# Antibody variants against ribosomal protein uL18c

The target was uL18c, a protein of the large ribosomal subunit, from the red algal class Florideophyceae. Its site was mostly helical, with charged and polar side chains beside nonpolar patches and some adjoining loop and strand.

Target sequence: MRNKIKGTSVRPRFYVFRSNKHIYAQIIDDTNNTVLTSSSSISQDIKINYKVKLYGNCKISKVIGCDIANKALKKGITQVVFDRGHKLYHGRIKALAEAAREQGIKF

Starting antibody Fv: VH: EVQLVESGGGLVQPGGSLRLSCAASGFDLDDAYIHWVRQAPGKGLEWVARINLLIGATRYADSVKGRFTISADTSKNTAYLQMNSLRAEDTAVYYCAKSDLFSDYNVMDVWGQGTLVTVSS VL: DIQMTQSPSSLSASVGDRVTITCRASQDLYMFGTNKLAWYQQKPGKAPKLLIYWASNLQSGVPSRFSGSGSGTDFTLTISSLQPEDFATYYCQQYDYLPRTFGQGTKVEIK

This is the structural model for those sequences.
């Protein structure tokens, strides 16, 4: 089993997971069992605001990375613990994570 | 041809203001990060600011935060750097540069030729 | 902020010499299989020009005499056979975190 990754209120968990067609990101405070913010490629706001239908899978992943990072930074969350879930690290997860770091999230 | 052209530099007194422009051609600003990087005479390079037009996010170096504002007008495909409360240490050549928002290598691969800002009494 | 330290600050070499410039980052730049380190060339009065990205990948249109190596915190730019047009200042740059930071530069003079 993979190591259990936990976040706190000060340094919450940045959880990323994907399905065949979609990618999801959450910022989680594990000490309070609270999702602090989230972003996904199935969200209506993402589809409208970022023209997601016109992008390939890695471009969508970068959009989600930018979006979750911007939301987190607006809430004062600057440092997180990255958690890619069970799946091995690959292109879509990498694209999302790198976009989030470029926005200014530290992990 | 991807191109960036800066303008708006000049001589300004301390405490004054200037607005720099970075006109882009050959790509849409929405597909890129636009950065401002400056270089004081005889010195190295210092990153100043970045705008991500896709999400409307801006970031600034601590040395300019609160004094400089990066913005863009997508109808003119042009980015701007509004510089207020200028100080002598802001004297530099100011470059705009682009990095790809959607590629795996997000380096600043296209640069303008720069515009000189001199802050002097 | 990630501090970038280059060595040497300047050097003189002859045409045909092998030139080596080093760059040290204050923290590890290796993330997700790549090092977030770039090298730029700047000639007097000109904008910087990208040479190397991901520490070792040559940008399109850059002569093959330029190469980059290293990983983590220690990186090297090598010019295998110095040419007269290589007179310039060279900068390493990290792009892992904001603010993006540059080394102080290495001025290469050709005798």
């Amino acid at each position: 089993m993979r190591n259990k990754i936990k976040g706190t209120s000060v340094r919450p968990r940045f959880y990323v997971f994907r399905s065949n067609k979609h990618i999801y990101a959450q910022i989680i405070d594990d000490t309070n069992n609270t999702v602090l913010t989230s972003s996904s490629s199935i969200s209506q706001d993402i589809k409208i605001n970022y023209k997601v239908k016109l992008y390939g899978n890695c471009k969508i992943s970068k959009v989600i990375g930018c979006d979750i990072a911007n939301k987190a930074l607006k809430k004062g969350i600057t440092q997180v613990v990255f958690d890619r879930g069970h799946k091995l690290y690959h292109g879509r997860i990498k694209a999302l994570a790198e976009a989030a770091r470029e926005q200014g999230i530290k992990f | 041809e991807v191109q960036l052209v800066e303008s708006g530099g000049g001589l300004v007194q301390p405490g004054g203001s200037l607005r720099l422009s970075c006109a882009a051609s050959g790509f849409d600003l929405d597909d890129a990060y636009i950065h401002w990087v400056r270089q004081a005479p005889g010195k190295g390079l210092e990153w100043v600011a970045r705008i991500n037009l896709l999400i409307g996010a801006t970031r600034y170096a601590d040395s300019v935060k609160g004094r400089f504002t990066i913005s863009a007008d997508t109808s003119k495909n042009t980015a701007y750097l509004q510089m207020n409360s200028l100080r002598a240490e802001d004297t530099a050549v100011y470059y705009c540069a682009k990095s790809d928002l959607f590629s795996d290598y997000n380096v600043m691969d296209v640069w303008g030729q720069g515009t000189l800002v001199t802050v002097s009494s | 902020d990630i501090q970038m330290t280059q060595s040497p600050s300047s050097l003189s070499a002859s045409v045909g010499d092998r030139v080596t410039i080093t760059c040290r980052a204050s923290q590890d730049l290796y993330m997700f299989g790549t090092n977030k380190l770039a090298w730029y060339q700047q000639k007097p009065g000109k904008a910087p020009k990208l040479l190397i990205y991901w520490a070792s990948n040559l940008q399109s249109g850059v002569p093959s005499r330029f190469s980059g190596s290293g990983s983590g915190t220690d990186f090297t730019l090598t010019i295998s056979s110095l040419q007269p047009e290589d007179f310039a200042t060279y900068y390493c740059q990290q792009y892992d975190y904001l603010p993006r930071t540059f080394g102080q530069g290495t001025k290469v003079e050709i005798k």

All structures and changes in binding described here were computed, and none was checked by experiment. Numbering runs sequentially along each chain. Antibody residues are labelled heavy or light, and unlabelled residues belong to the target. Each variant was built on, and compared with, the best design so far, called the working design.

## Heavy L101I/N106Y

Heavy L101 grazed target K62, and heavy N106 hydrogen-bonded to target E102. The variant's predicted binding was judged better, and both changes were kept. Heavy I101 made only slight contact, while heavy Y106 hydrogen-bonded to K62 and lay against E98 and E102. A ring that covers the glutamate stems while its hydroxyl reaches the lysine plausibly helped, though neither change was tried alone.

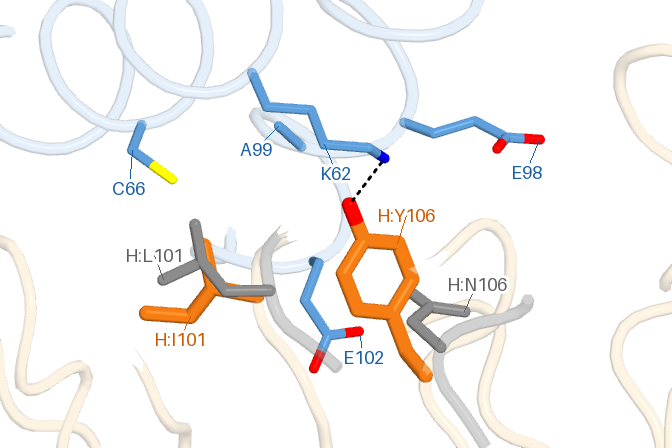
Heavy L101I/N106Y near target K62, E98 and E102, with old side chains gray, new ones orange and target residues blue. Each close-up shows one of several predicted models, with close polar atoms joined by dashes; the discussion ignores those that don't recur across predictions.

## Heavy S99M, light M31F

Heavy S99 brushed E102, and light M31 rested against R101. Predicted affinity came out ahead, so both changes joined the working design. Heavy M99 pressed against E102, and light F31 spread over A97, E98, R101 and F107. The added nonpolar contact probably outweighed a lost salt bridge between heavy R50 and E102.

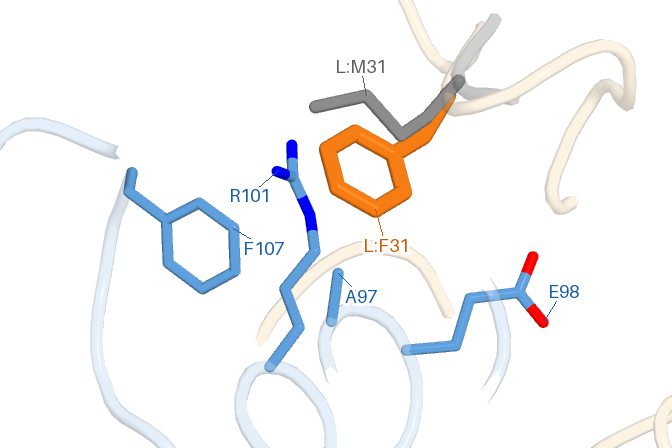
Light M31F with target A97, E98, R101 and F107.

## Heavy A57S, light R100F

Heavy A57 sat at the edge of N70 and Q103, and light R100 formed a salt bridge with E102. The changes were expected to weaken binding and were dropped. Heavy S57 gained a hydrogen bond to Q103, but heavy Y33 lost its own, and light F100 found no lasting contact. Removing a polar partner from E102 may have contributed.

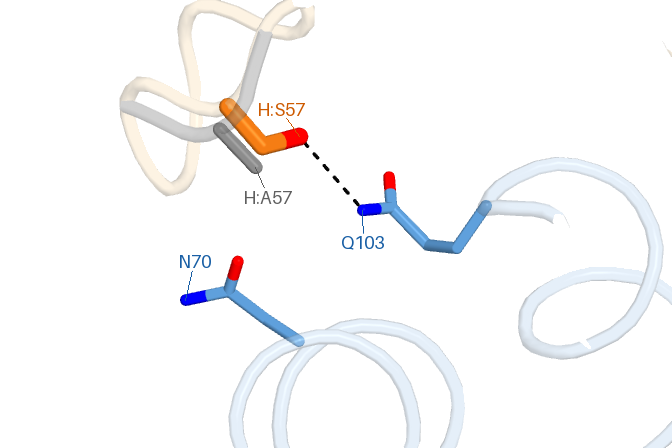
Heavy A57S with target N70 and Q103.

## Heavy Y106T, light R100Y

Heavy Y106 spanned K62, E98 and E102, and light R100 paired with E102. With these changes, modelled binding stayed flat, and the working design stood. Light Y100 only grazed E102, but heavy T106 nestled against it and hydrogen-bonded to it, as did heavy Y33. These bonds perhaps offset the lost salt bridge and several lost bonds to K62.

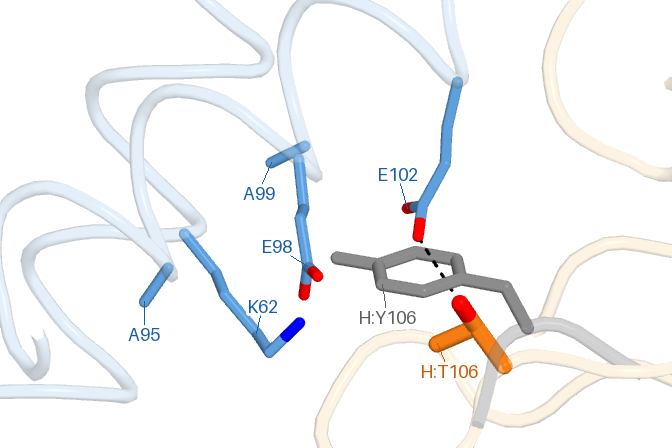
Heavy Y106T with target K62, E98 and E102.

## Heavy Y106W, light F31L

Heavy Y106 hydrogen-bonded to K62, and light F31 covered the patch from A97 to F107. In predicted binding, the variant was a large step backward. Light L31 retained only R101. Heavy W106 touched more of the site and hydrogen-bonded to E98, but heavy Y33, I55 and F102 each lost a contact. The bulkier ring may have unsettled its neighbors.

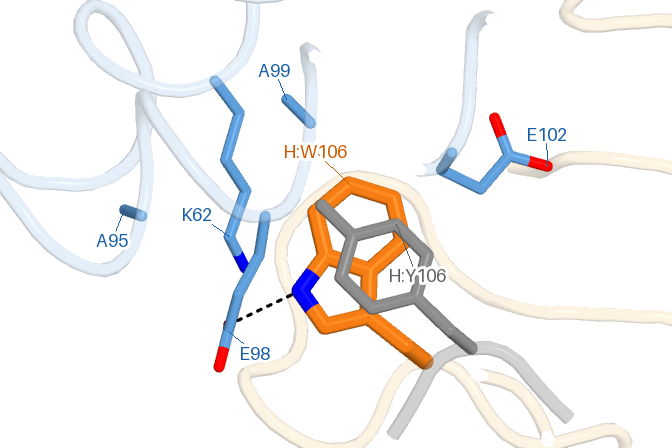
Heavy Y106W with target K62, E98, A99 and E102.

## Heavy I101R, light Y97S

Heavy I101 skimmed K62, while light Y97 lay along R101 and K106 and hydrogen-bonded to R101 and the F107 backbone. The changes impaired computed binding. Light S97 kept none of those contacts, presumably being too short. Heavy R101 remained marginal, although its positive charge near K62 could also have cost something.

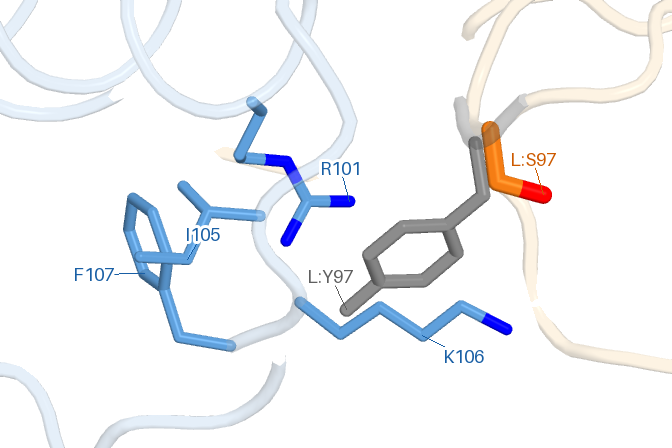
Light Y97S with target R101, K106 and F107.

## Heavy I101L, light F31L

Heavy I101 had only its slight contact with K62, whereas light F31 met A97, E98, R101 and F107. Predicted binding was judged equivalent, and neither change was kept. Heavy L101 behaved like the isoleucine. Light L31 again held only R101, but light F32 picked up E98, perhaps compensating. This pointed to the tryptophan as the main problem in the earlier variant containing light F31L.

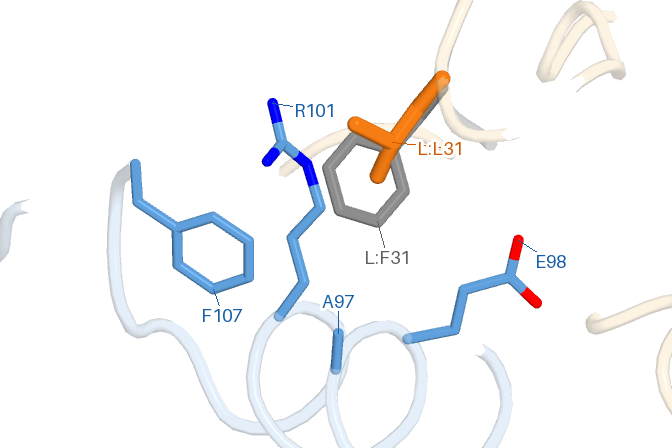
Light F31L with target A97, E98, R101 and F107.

## Heavy Y106N, light R100Y

Heavy Y106 lay over both glutamates, and light R100 bridged to E102. Predicted affinity came out far behind. Heavy N106 hydrogen-bonded to K62 and E98 without covering either glutamate, and light Y100 hardly reached E102. This variant differed from the threonine one only at heavy position 106, suggesting that close contact with E102 mattered there, at least without the light-chain salt bridge.

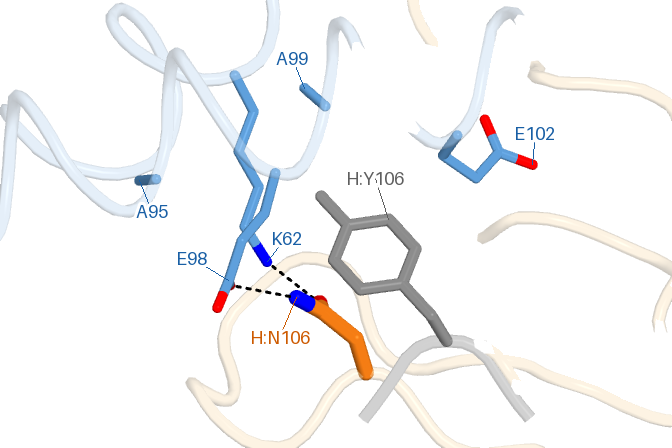
Heavy Y106N with target K62, E98 and E102.

## Heavy Y33H/R50S, light Y97D

Heavy Y33 touched E102 and hydrogen-bonded to Q103, heavy R50 bonded to the E102 backbone, and light Y97 held R101, K106 and F107. The changes were expected to weaken binding greatly. Heavy H33 bonded to E102 instead of Q103, and heavy S50 lost touch with the target. Light D97 formed a salt bridge with K106, which apparently could not repay so many losses.

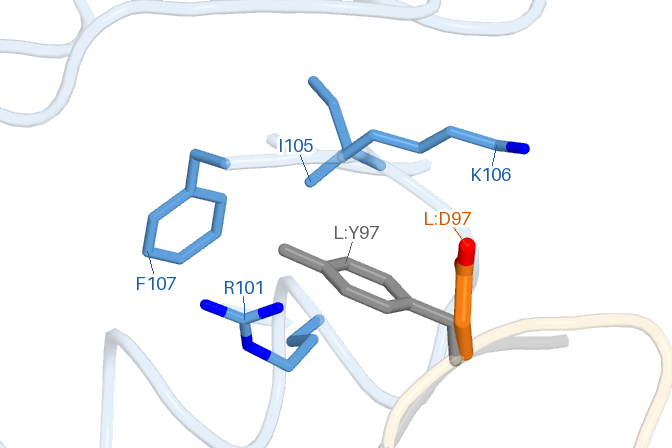
Light Y97D with target R101, K106 and F107.

## Heavy I55W/F102V

Heavy I55 sat against Y50, C66 and N70, and heavy F102 against K59, K62 and V63. With both replaced, modelled binding went down sharply. Heavy W55 traded N70 for V63, while heavy V102 merely brushed K62, and heavy Y106 lost its bond to that lysine. Valine was probably too small to cover the ring's patch, though the tryptophan may share the blame.

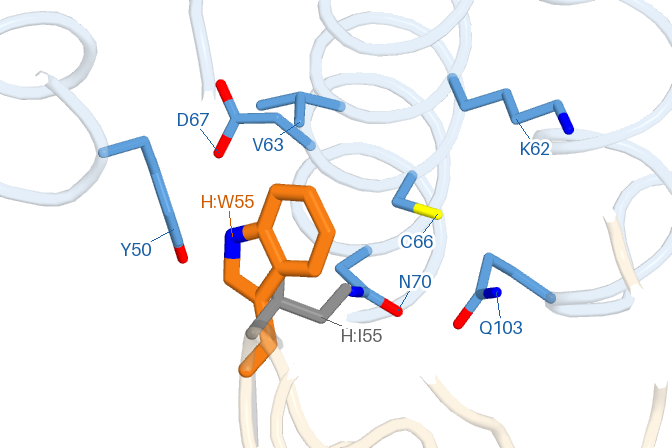
Heavy I55W with target Y50, V63, C66 and N70.

## Light F32V/Y97R

Light F32 touched F82, Y89, K94 and A97, and light Y97 touched R101, K106 and F107. Predicted binding showed neither gain nor loss, and the working design stood. Light V32 kept Y89 and K94, including a backbone hydrogen bond, and light F31 gained Y89. Light R97 lost the tyrosine's contacts and put a like charge near target R101. The contacts did not explain this tolerance.

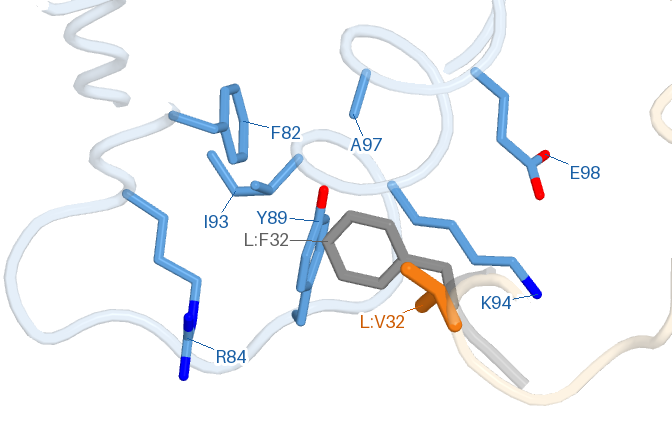
Light F32V with target F82, Y89, K94 and A97.

## Heavy L29F/A32K/G56N

None of these residues, in the first two heavy-chain binding loops, had a lasting target contact. The changes improved computed binding, and all three were carried forward. The new side chains made no lasting contact either. An effect on loop shape was possible, but the interface offered no explanation.

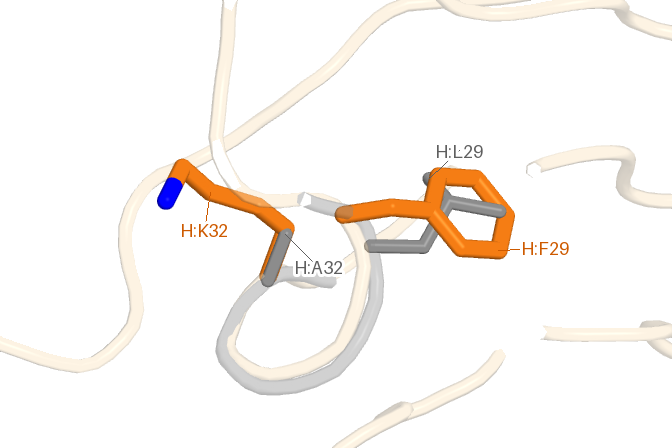
Heavy L29F/A32K, with no target residue close enough to draw.

## Heavy Y33L/L54Y, light L98H

Heavy Y33 engaged E102 and Q103, heavy L54 leaned on Y50, and light L98 skirted E102, Q103, G104 and K106. Predicted binding was judged worse. Heavy Y54 added V63 and light H98 settled against G104, but heavy L33 only grazed E102. Leucine's inability to hydrogen-bond to Q103 was one likely cost.

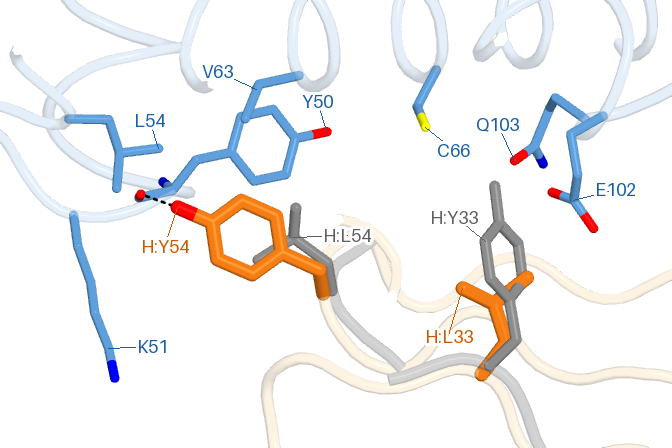
Heavy Y33L/L54Y with target Y50, V63, E102 and Q103.

## Heavy D31E/F102P/Y106L

Heavy D31 had no lasting contact, heavy F102 covered Y55, K59, K62 and V63, and heavy Y106 spanned K62, E98 and E102. Predicted affinity came out far behind. Heavy E31 reached Y55, but heavy P102 kept only K59 and heavy L106 just brushed E98. Losing both rings probably left too little contact around K62 and E102.

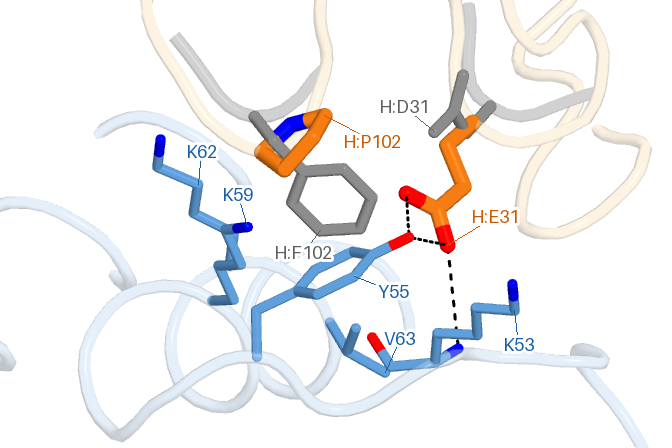
Heavy D31E/F102P with target Y55, K59, K62 and V63.

## Heavy Y105K, light N57S

Neither heavy Y105 nor light N57 touched the target consistently. The changes were expected to leave binding about the same and were not kept. Both replacements also stayed clear of the target, which likely explained the indifference.

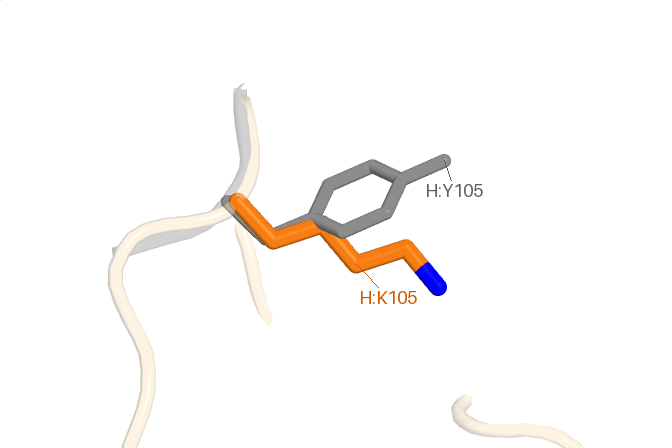
Heavy Y105K, with no target residue close enough to draw.

## Heavy M99G/I101E

Heavy M99 pressed against E102, and heavy I101 skimmed K62. With these changes, modelled binding fell steeply. Heavy G99 made no contact, heavy E101 bonded to K62 through its backbone without forming a salt bridge, and heavy N52 lost its bond to Q103. Glycine may have left a gap and loosened the loop, and the new charge may have gone unpaired.

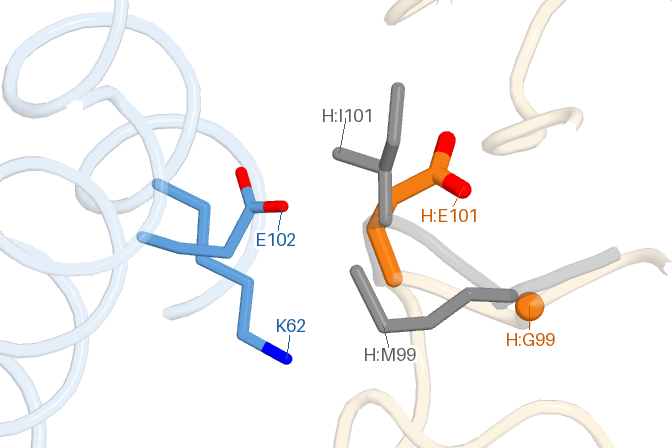
Heavy M99G/I101E with target K62 and E102.

## Heavy Y33W, light Y97Q

Heavy Y33 hydrogen-bonded to Q103, and light Y97 to R101, each also making close side-chain contact. In predicted binding, the variant was a step backward. Heavy W33 lay against E102 and Q103 without a hydrogen bond, and light Q97 only grazed R101, K106 and F107. Either loss could have been responsible.

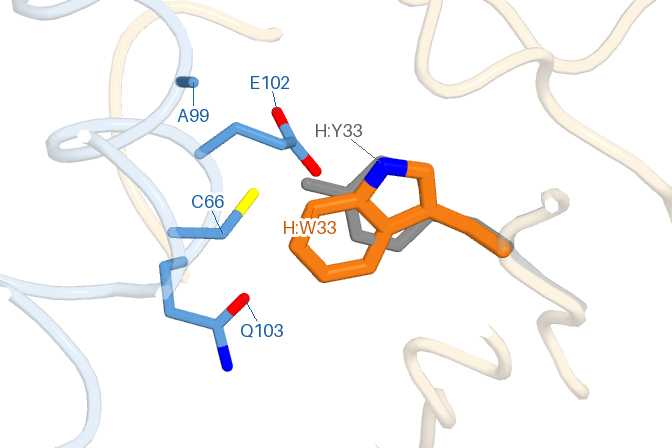
Heavy Y33W with target E102 and Q103.

## Light F31L/R100Y

Light F31 covered A97, E98, R101 and F107, and light R100 paired with E102. The changes impaired computed binding. Light L31 kept only R101, light Y100 replaced the salt bridge with a hydrogen bond, and light F32 lost F82 and K94. Each change had appeared in a variant with level predicted binding, so their costs may have added up here or been offset there.

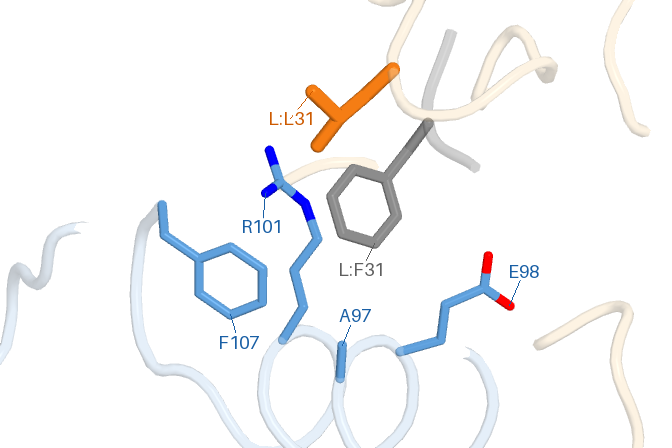
Light F31L with target A97, E98, R101 and F107.

## The resulting design

The best design carried heavy L29F/A32K/G56N/S99M/L101I/N106Y and light M31F. Its predicted binding was far better than that of the starting antibody, with moderate confidence in the modelled interface.

Final sequence: VH: EVQLVESGGGLVQPGGSLRLSCAASGFDFDDKYIHWVRQAPGKGLEWVARINLLINATRYADSVKGRFTISADTSKNTAYLQMNSLRAEDTAVYYCAKMDIFSDYYVMDVWGQGTLVTVSS VL: DIQMTQSPSSLSASVGDRVTITCRASQDLYFFGTNKLAWYQQKPGKAPKLLIYWASNLQSGVPSRFSGSGSGTDFTLTISSLQPEDFATYYCQQYDYLPRTFGQGTKVEIK

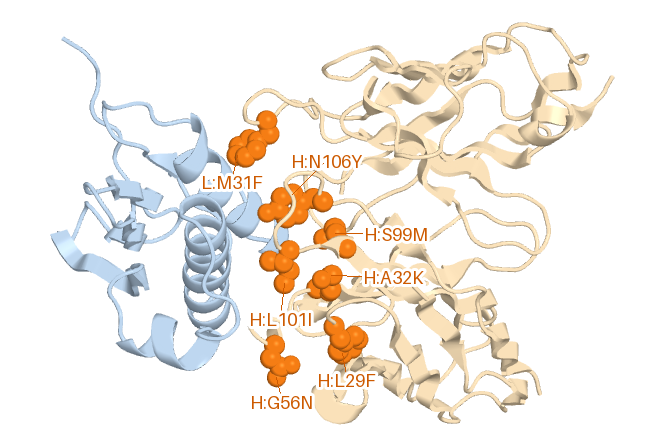
The whole final complex, with the target pale blue, the antibody pale orange and side chains that differ from the start as orange spheres.

## What the target wants

The predictions favored surrounding target E102 with both nonpolar contact and polar partners: heavy Y33, M99 and Y106 against its side chain, heavy R50 at its backbone, and light R100 opposite its charge. Neighboring Q103 took hydrogen bonds from heavy Y33 and N52. At heavy 106, tyrosine or threonine fared best, while tryptophan, asparagine and leucine appeared only in much poorer variants.

On the flanks, the predictions favored heavy F102 across Y55, K59, K62 and V63, aliphatic heavy L54 and I55 around Y50, and light F31 and Y97 beside R101. Salt bridges from heavy D104 to K62, light K36 to E98 and light D96 to R101 completed the interface but were never changed directly. Light F31, F32 and Y97 could each be replaced in one combination without predicted loss.

The predictions argued against shrinking heavy 99 or 102, placing a charge at heavy 101, replacing heavy Y33, or putting serine, aspartate or glutamine at light 97. Because the changes came in groups, these assignments remain inferences.